Scientist: The target is part of DDX59, a probable human ATP-dependent RNA helicase, and the binder is a nanobody.

Target sequence: NVRQIILWVEDPAKKKKLFEILNDKKLFKPPVLVFVDCKLGADLLSEAVQKITGLKSISIHSEKSQIERKNILKGLLEGDYEVVVSTGVLGRGLDLISVRLVVNFDMPSSMDEYVHQIGRVGRLGQNGTAITFINNNSKRLFWDIAKRVKPTGSILPPQLLNSP

Starting nanobody: QVQLQESGGGLVQPGSSLRLSCAASGFTFSDYAMHWVRQAPGKGPEWVSSISGSGGSTNYATSVKGRFSISRDNPSKTLYLQMNSLRPEDSAVYYCARYSYDSGRYEWSTFDYRGQGTQVTVSS

Computed backbone of the complex, before any changes:
Amino acid sequence: NVRQIILWVEDPAKKKKLFEILNDKKLFKPPVLVFVDCKLGADLLSEAVQKITGLKSISIHSEKSQIERKNILKGLLEGDYEVVVSTGVLGRGLDLISVRLVVNFDMPSSMDEYVHQIGRVGRLGQNGTAITFINNNSKRLFWDIAKRVKPTGSILPPQLLNSP
Amino acid sequence: QVQLQESGGGLVQPGSSLRLSCAASGFTFSDYAMHWVRQAPGKGPEWVSSISGSGGSTNYATSVKGRFSISRDNPSKTLYLQMNSLRPEDSAVYYCARYSYDSGRYEWSTFDYRGQGTQVTVSS
Repeated sequence: NVRQIILWVEDPAKKKKLFEILNDKKLFKPPVLVFVDCKLGADLLSEAVQKITGLKSISIHSEKSQIERKNILKGLLEGDYEVVVSTGVLGRGLDLISVRLVVNFDMPSSMDEYVHQIGRVGRLGQNGTAITFINNNSKRLFWDIAKRVKPTGSILPPQLLNSP
Repeated sequence: QVQLQESGGGLVQPGSSLRLSCAASGFTFSDYAMHWVRQAPGKGPEWVSSISGSGGSTNYATSVKGRFSISRDNPSKTLYLQMNSLRPEDSAVYYCARYSYDSGRYEWSTFDYRGQGTQVTVSS
């Protein structure tokens, strides 16, 4: 079962909101999977997470070899990393990974990707949380997000609901 | 505004222990990871250790793992580094450090705040 939280976060405020989530004892249940929309962004954000929060963080994306990605995911399960920052394409190995918290730092470009990303949460009978940062950059998906999330009882941002 | 002040360095023999302290002020100490960085003469800075704001996550450079222990006391706004089994190659000025970040989506400042440092010298 996945609790889906949608937060209105403008791009300049995304890092602050992420660090607040990672410092929140109620939300932070390592390991945490953070999704971003580009490879350079994954590298930069994982470095910032380590420097600012002190959490063990690493990036994963398509420019990493298949062996390297496999070792990173193994390390995540073994506690070597508390936070993994990834682009949306993690391959077959991620399908077997279950985490308690996913943060979509960037809203994925499609609802299929959104569903896949939040599907990393709550596997093996565990409850979990998926938090997604949204703003006008993803306006074309607002109706689909509202349609999926509103029936779950989660409160949606008024900026999303009132969007023309 | 941000102020960091290291203390506890000295001249010791190989195999000795020292405990470094760093007094912090000017920010909400428990909100930030803290780092120890050292710099030997003629060398660039070398990261030594870090600790999360809560103290629950610690990390160490390979060269000090098993010998050094980082800790913090958030009520007193103090960071510590316990250094055991000191070697001559540990001789350096030791700094405590805090990083900051910019408001951009992925941008973060590499600017660190650090104090004046405390000298550790290990020689026979």

How does it sit?

Colleague: All structures and binding effects here come from prediction, not laboratory measurement. Numbering runs sequentially along each chain, not by an antibody scheme.

CDR3 makes most of the contacts. Its Arg105 forms salt bridges with target Asp37 and Asp106, while its Tyr106 hydrogen-bonds to both and rests against target Val36, Cys38, Gly41 and Phe105. Its Trp108 covers target Glu47, Ala48 and Lys51 on a helix. CDR1 bonds to that helix's backbone, and CDR2 reaches target Glu82.

Scientist: What happens with arginine 105 to aspartate and tyrosine 106 to asparagine?

Colleague: Computed binding stays about level. The pose shifts: both positions give up target Asp37 and Asp106, the new aspartate pairs with target Lys15, and the asparagine makes a backbone hydrogen bond with target Lys51. The new contacts may offset the losses. The starting design remains the parent sequence.

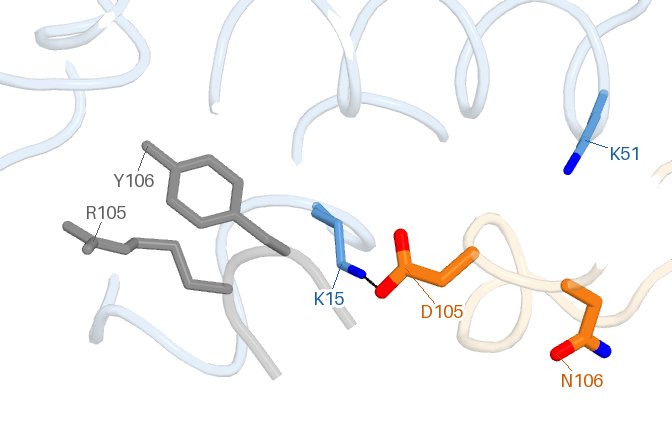
Tyrosine 106 to asparagine and arginine 105 to aspartate, with the old binder overlaid on the new pose, old side chains gray, new ones orange, and target Lys15 and Lys51 blue. Only one of the repeated predictions is pictured each time, with dashes for its possible hydrogen bonds; a bond that most other predictions lack is treated as absent in the text.

Scientist: And aspartate 102 to glutamate, serine 103 to proline and tryptophan 108 to leucine?

Colleague: The calculation has no real preference, so the parent sequence stays. Binder Glu102 keeps the backbone hydrogen bond with target Lys15, and position 103 remains peripheral. Leucine trades the tryptophan's contacts for target Leu44, a reasonable hydrophobic partner.

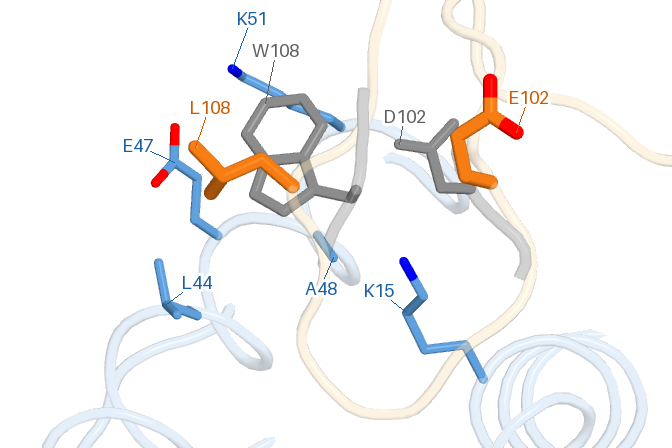
Tryptophan 108 to leucine and aspartate 102 to glutamate, with target Lys15, Leu44 and Lys51.

Scientist: What about tyrosine 106 to tryptophan with tryptophan 108 to leucine?

Colleague: Computed binding probably goes down, and the variant is dropped. Binder Trp106 still meets target Val36, Gly41 and Phe105, but lacks tyrosine's hydroxyl and loses the hydrogen bonds to both target aspartates. That uncompensated loss may matter, though the leucine also gives up target Glu47.

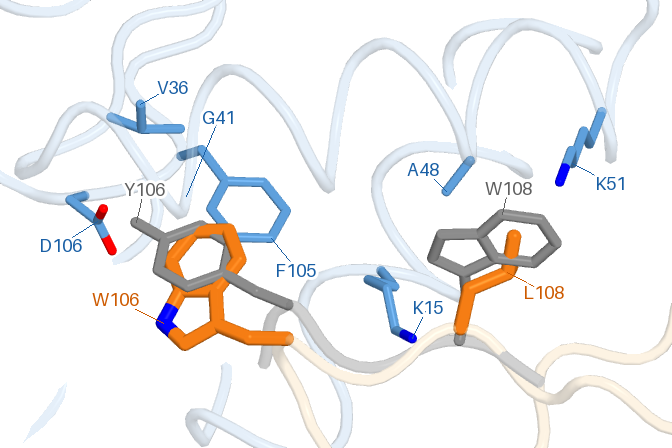
Tyrosine 106 to tryptophan and tryptophan 108 to leucine, with target Val36, Ala48, Phe105 and Asp106.

Scientist: In CDR2, serine 52 to arginine and serine 57 to aspartate?

Colleague: Computed binding goes up, and this becomes the parent sequence. Binder Ser52 simply lay against target Gly54. The longer arginine hydrogen-bonds to that backbone, contacts target Leu55 and forms a salt bridge with target Glu82. Binder Asp57 replaces a hydrogen bond to that glutamate with a nearby like charge. The salt bridge plausibly outweighs the repulsion, but neither mutation is tested alone.

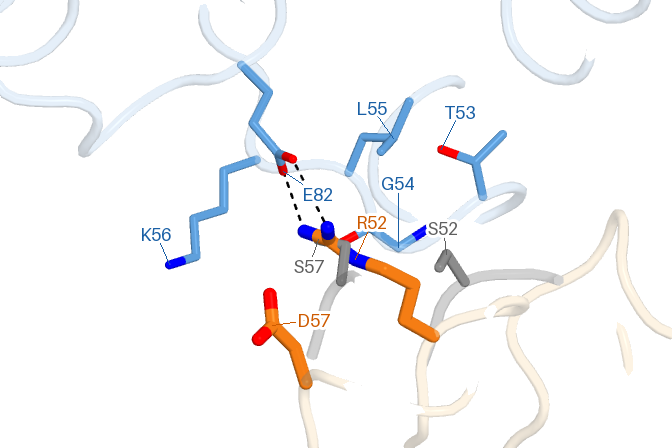
Serine 52 to arginine and serine 57 to aspartate, with target Gly54, Leu55 and Glu82.

Scientist: How about arginine 52 to methionine and glycine 104 to valine?

Colleague: The calculation strongly disfavors this variant, which is discarded. No reliable pose emerges, so there are no new contacts to read. Methionine cannot form the salt bridge with target Glu82, and valine may distort the backbone that bonded to target Lys15. Either or both could be responsible.

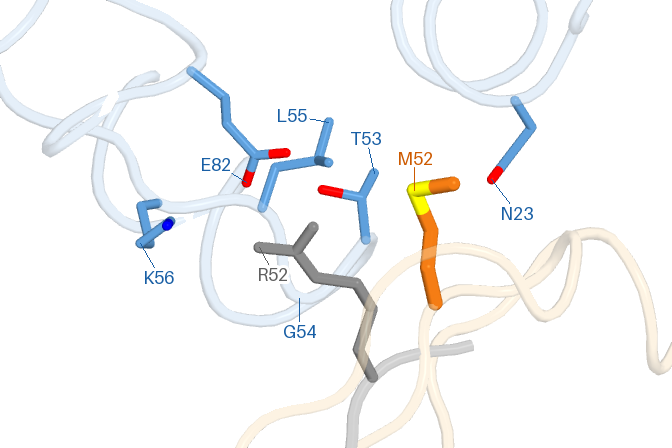
Arginine 52 to methionine, with target Gly54, Leu55 and Glu82.

Scientist: Glycine 53 to threonine, together with aspartate 57 to glutamine?

Colleague: Computed binding goes down, so neither is kept. The new threonine gains contact and a backbone hydrogen bond with the target's Thr53, and glutamine removes the like charge near target Glu82. However, binder His35 and Arg52 lose their hydrogen bonds to the target backbone, perhaps outweighing those gains.

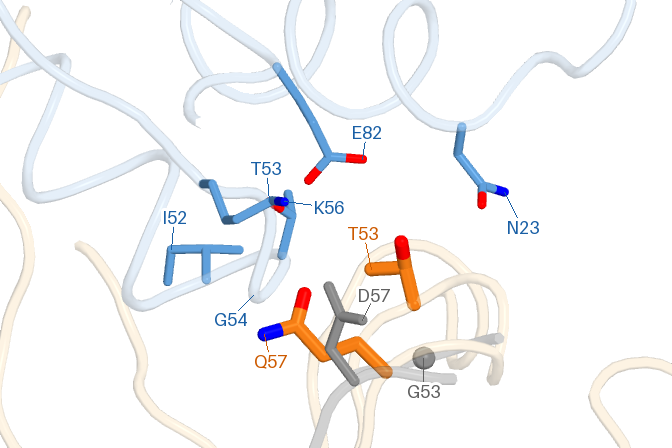
Glycine 53 to threonine and aspartate 57 to glutamine, with target Thr53, Gly54 and Glu82.

Scientist: What of serine 100 to glycine with tryptophan 108 to leucine?

Colleague: It is slightly favored and becomes the parent sequence. In the preceding parent, the tryptophan lies against target Lys15, Gly41, Leu44, Leu45 and Phe105. Leucine instead meets target Ala48, Lys51 and Ile52, while binder Tyr106 and Glu107 pick up target Leu45 and Leu44, respectively. Position 100 only grazes target Ile52 either way. The two smaller residues may let the loop settle along the helix.

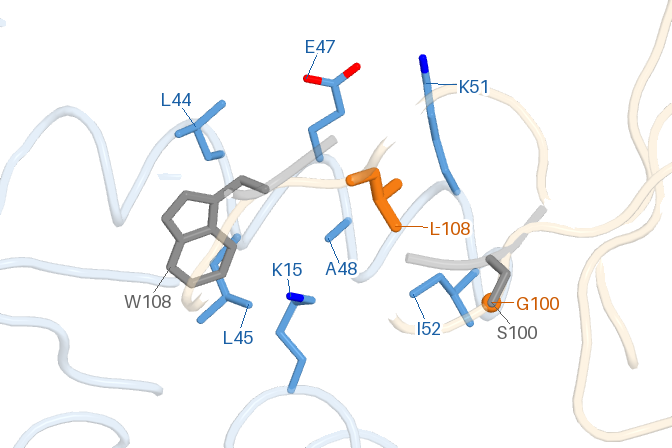
Tryptophan 108 to leucine and serine 100 to glycine, with target Leu44, Ala48, Lys51 and Ile52.

Scientist: And serine 109 to proline with threonine 110 to glycine?

Colleague: Computed binding hardly moves, and the parent sequence stands. Neither position holds a lasting contact before or after. Elsewhere, binder Gly53 gains a backbone hydrogen bond with target Thr53, while binder Tyr106 loses its bond to target Asp37.

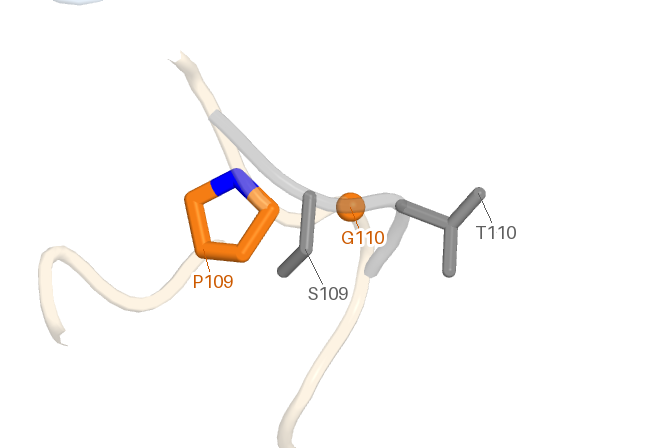
Serine 109 to proline and threonine 110 to glycine, with no target residue close enough to draw.

Scientist: What comes of leucine 108 to proline and serine 109 to glycine?

Colleague: The calculation favors this pair, making it the parent sequence. Proline keeps target Ala48 and exchanges target Lys51 and Ile52 for Leu44 and Glu47, earlier on the helix. Binder position 109 still has no stable contact. A rigid ring beside a flexible glycine may suit the loop's bend, though their contributions are not separated here.

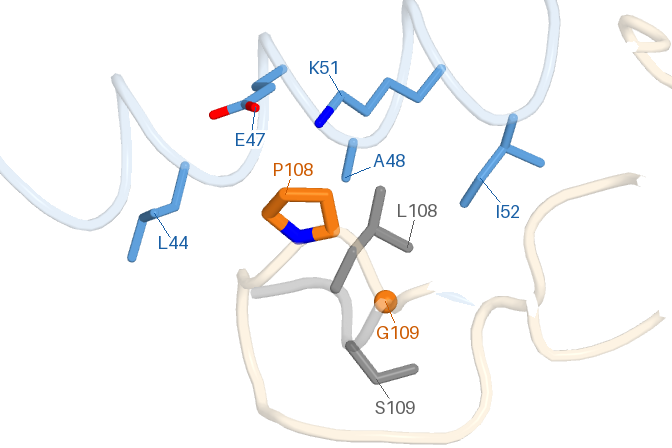
Leucine 108 to proline and serine 109 to glycine, with target Leu44, Glu47 and Ala48.

Scientist: Threonine 110 to aspartate, on its own?

Colleague: Computed binding goes down slightly, so threonine stays. Neither residue consistently reaches the target, and the contacts do not explain the dip.

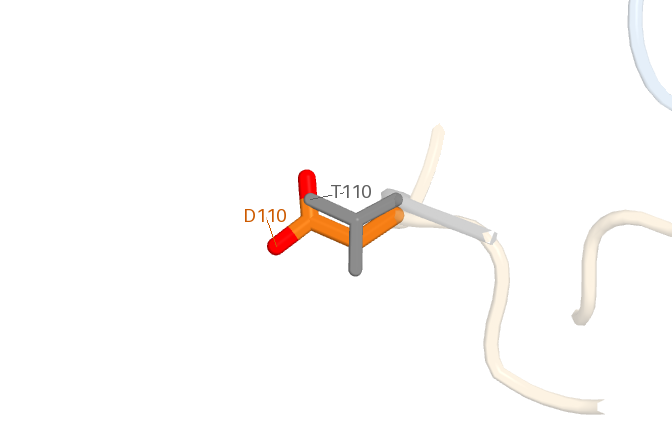
Threonine 110 to aspartate, with no target residue within drawing range.

Scientist: And threonine 110 to tyrosine?

Colleague: Computed binding is essentially unchanged, and threonine again stays. The ring finds no regular partner either. Binder Tyr99 and Pro108 gain interactions with target Lys51, without evident benefit.

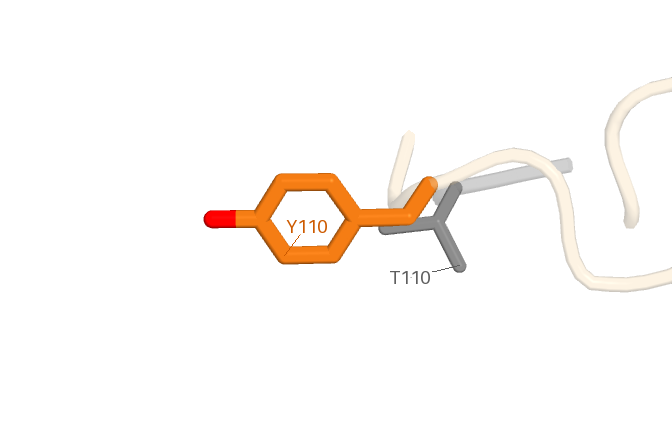
Threonine 110 to tyrosine, with no target residue near enough to show.

Scientist: How about serine 30 to aspartate, glycine 56 to serine and proline 108 to leucine?

Colleague: The calculation rates it about even with the parent sequence, which is retained. Binder positions 30 and 56 remain without lasting contacts. Leucine gives up target Leu44 and regains target Lys51 and Ile52, suggesting that proline is not essential here.

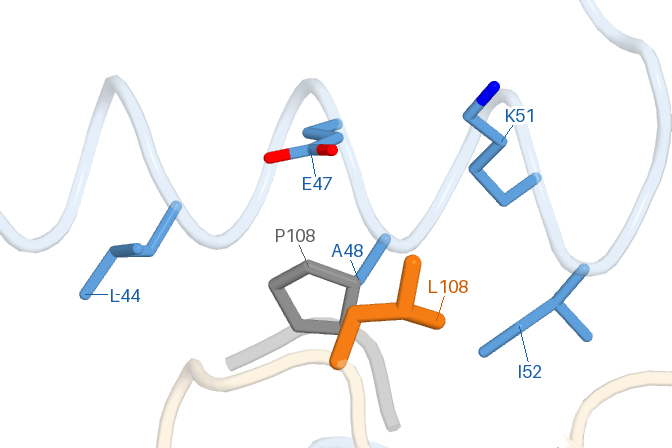
Proline 108 to leucine, with target Leu44, Ala48, Lys51 and Ile52.

Scientist: Alanine 33 to serine with threonine 110 to serine?

Colleague: That variant is disfavored by the calculation and set aside. Binder Ser33 keeps the backbone hydrogen bond with target Ile52 but loses alanine's contact with target Thr53. A hydroxyl may suit that spot less than a bare methyl. Binder position 110 stays off the interface, yet could share the blame.

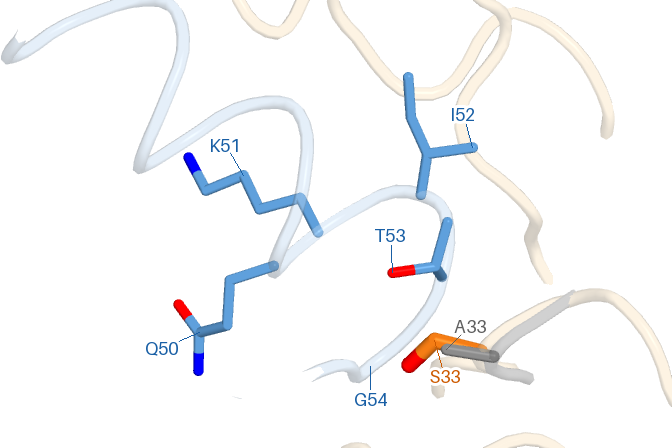
Alanine 33 to serine, with target Lys51, Ile52 and Thr53.

Scientist: What about aspartate 31 to isoleucine, glycine 104 to tyrosine and tyrosine 106 to arginine?

Colleague: Computed binding goes down a little, and none is adopted. Isoleucine adds a hydrophobic contact with target Phe19, and arginine replaces the hydrogen bonds to target Asp37 and Asp106 with salt bridges. But binder Tyr104 leans on target Pro12 and loses the backbone bond with target Lys15, while binder Ala33, His35 and Tyr99 lose contacts along the helix. Those losses may tip the balance.

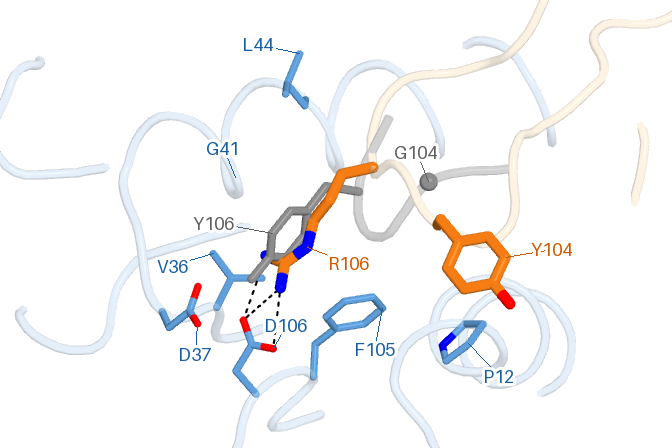
Tyrosine 106 to arginine and glycine 104 to tyrosine, with target Pro12, Asp37 and Asp106.

Scientist: Which design comes out best overall?

Colleague: The one carrying Arg52, Asp57, Gly100, Pro108 and Gly109. Its computed binding is far above the starting design's, and its interface is confidently predicted.

Final nanobody: QVQLQESGGGLVQPGSSLRLSCAASGFTFSDYAMHWVRQAPGKGPEWVSSIRGSGGDTNYATSVKGRFSISRDNPSKTLYLQMNSLRPEDSAVYYCARYGYDSGRYEPGTFDYRGQGTQVTVSS

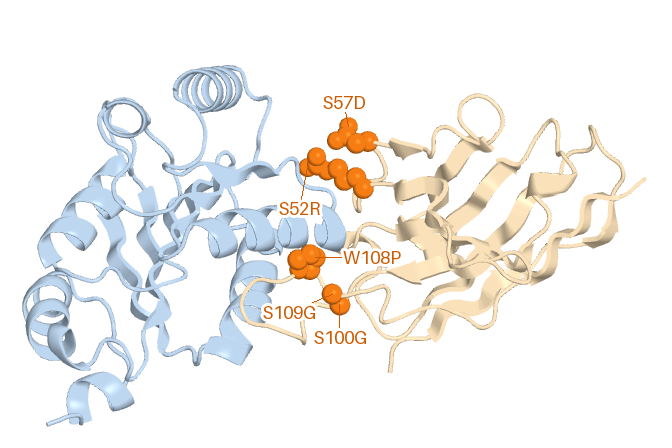
The whole final complex, with the target pale blue, the binder pale orange and side chains that differ from the start as orange spheres.

Scientist: So what does this target want from a binder?

Colleague: The predictions favor arginine at binder position 52, pairing with target Glu82, in a design that also has Asp57. At binder position 108 they favor proline or leucine against the helix around target Ala48, provided glycines lie nearby; leucine without them brings no gain in the variants tried.

The favored pose also keeps binder Arg105 and Tyr106 at target Asp37 and Asp106, supplying a positive charge and an aromatic hydrogen-bond donor, although a shifted pose manages without them. Small residues stay at binder positions 33 and 104, which make backbone hydrogen bonds with target Ile52 and Lys15, and binder His35 holds the backbone of target Lys51.

The predictions argue against removing binder Arg52 while enlarging Gly104, and mildly against aspartate at 110. Serine at 33, threonine at 53 and tryptophan at 106 also call for caution, though each appears only alongside another mutation.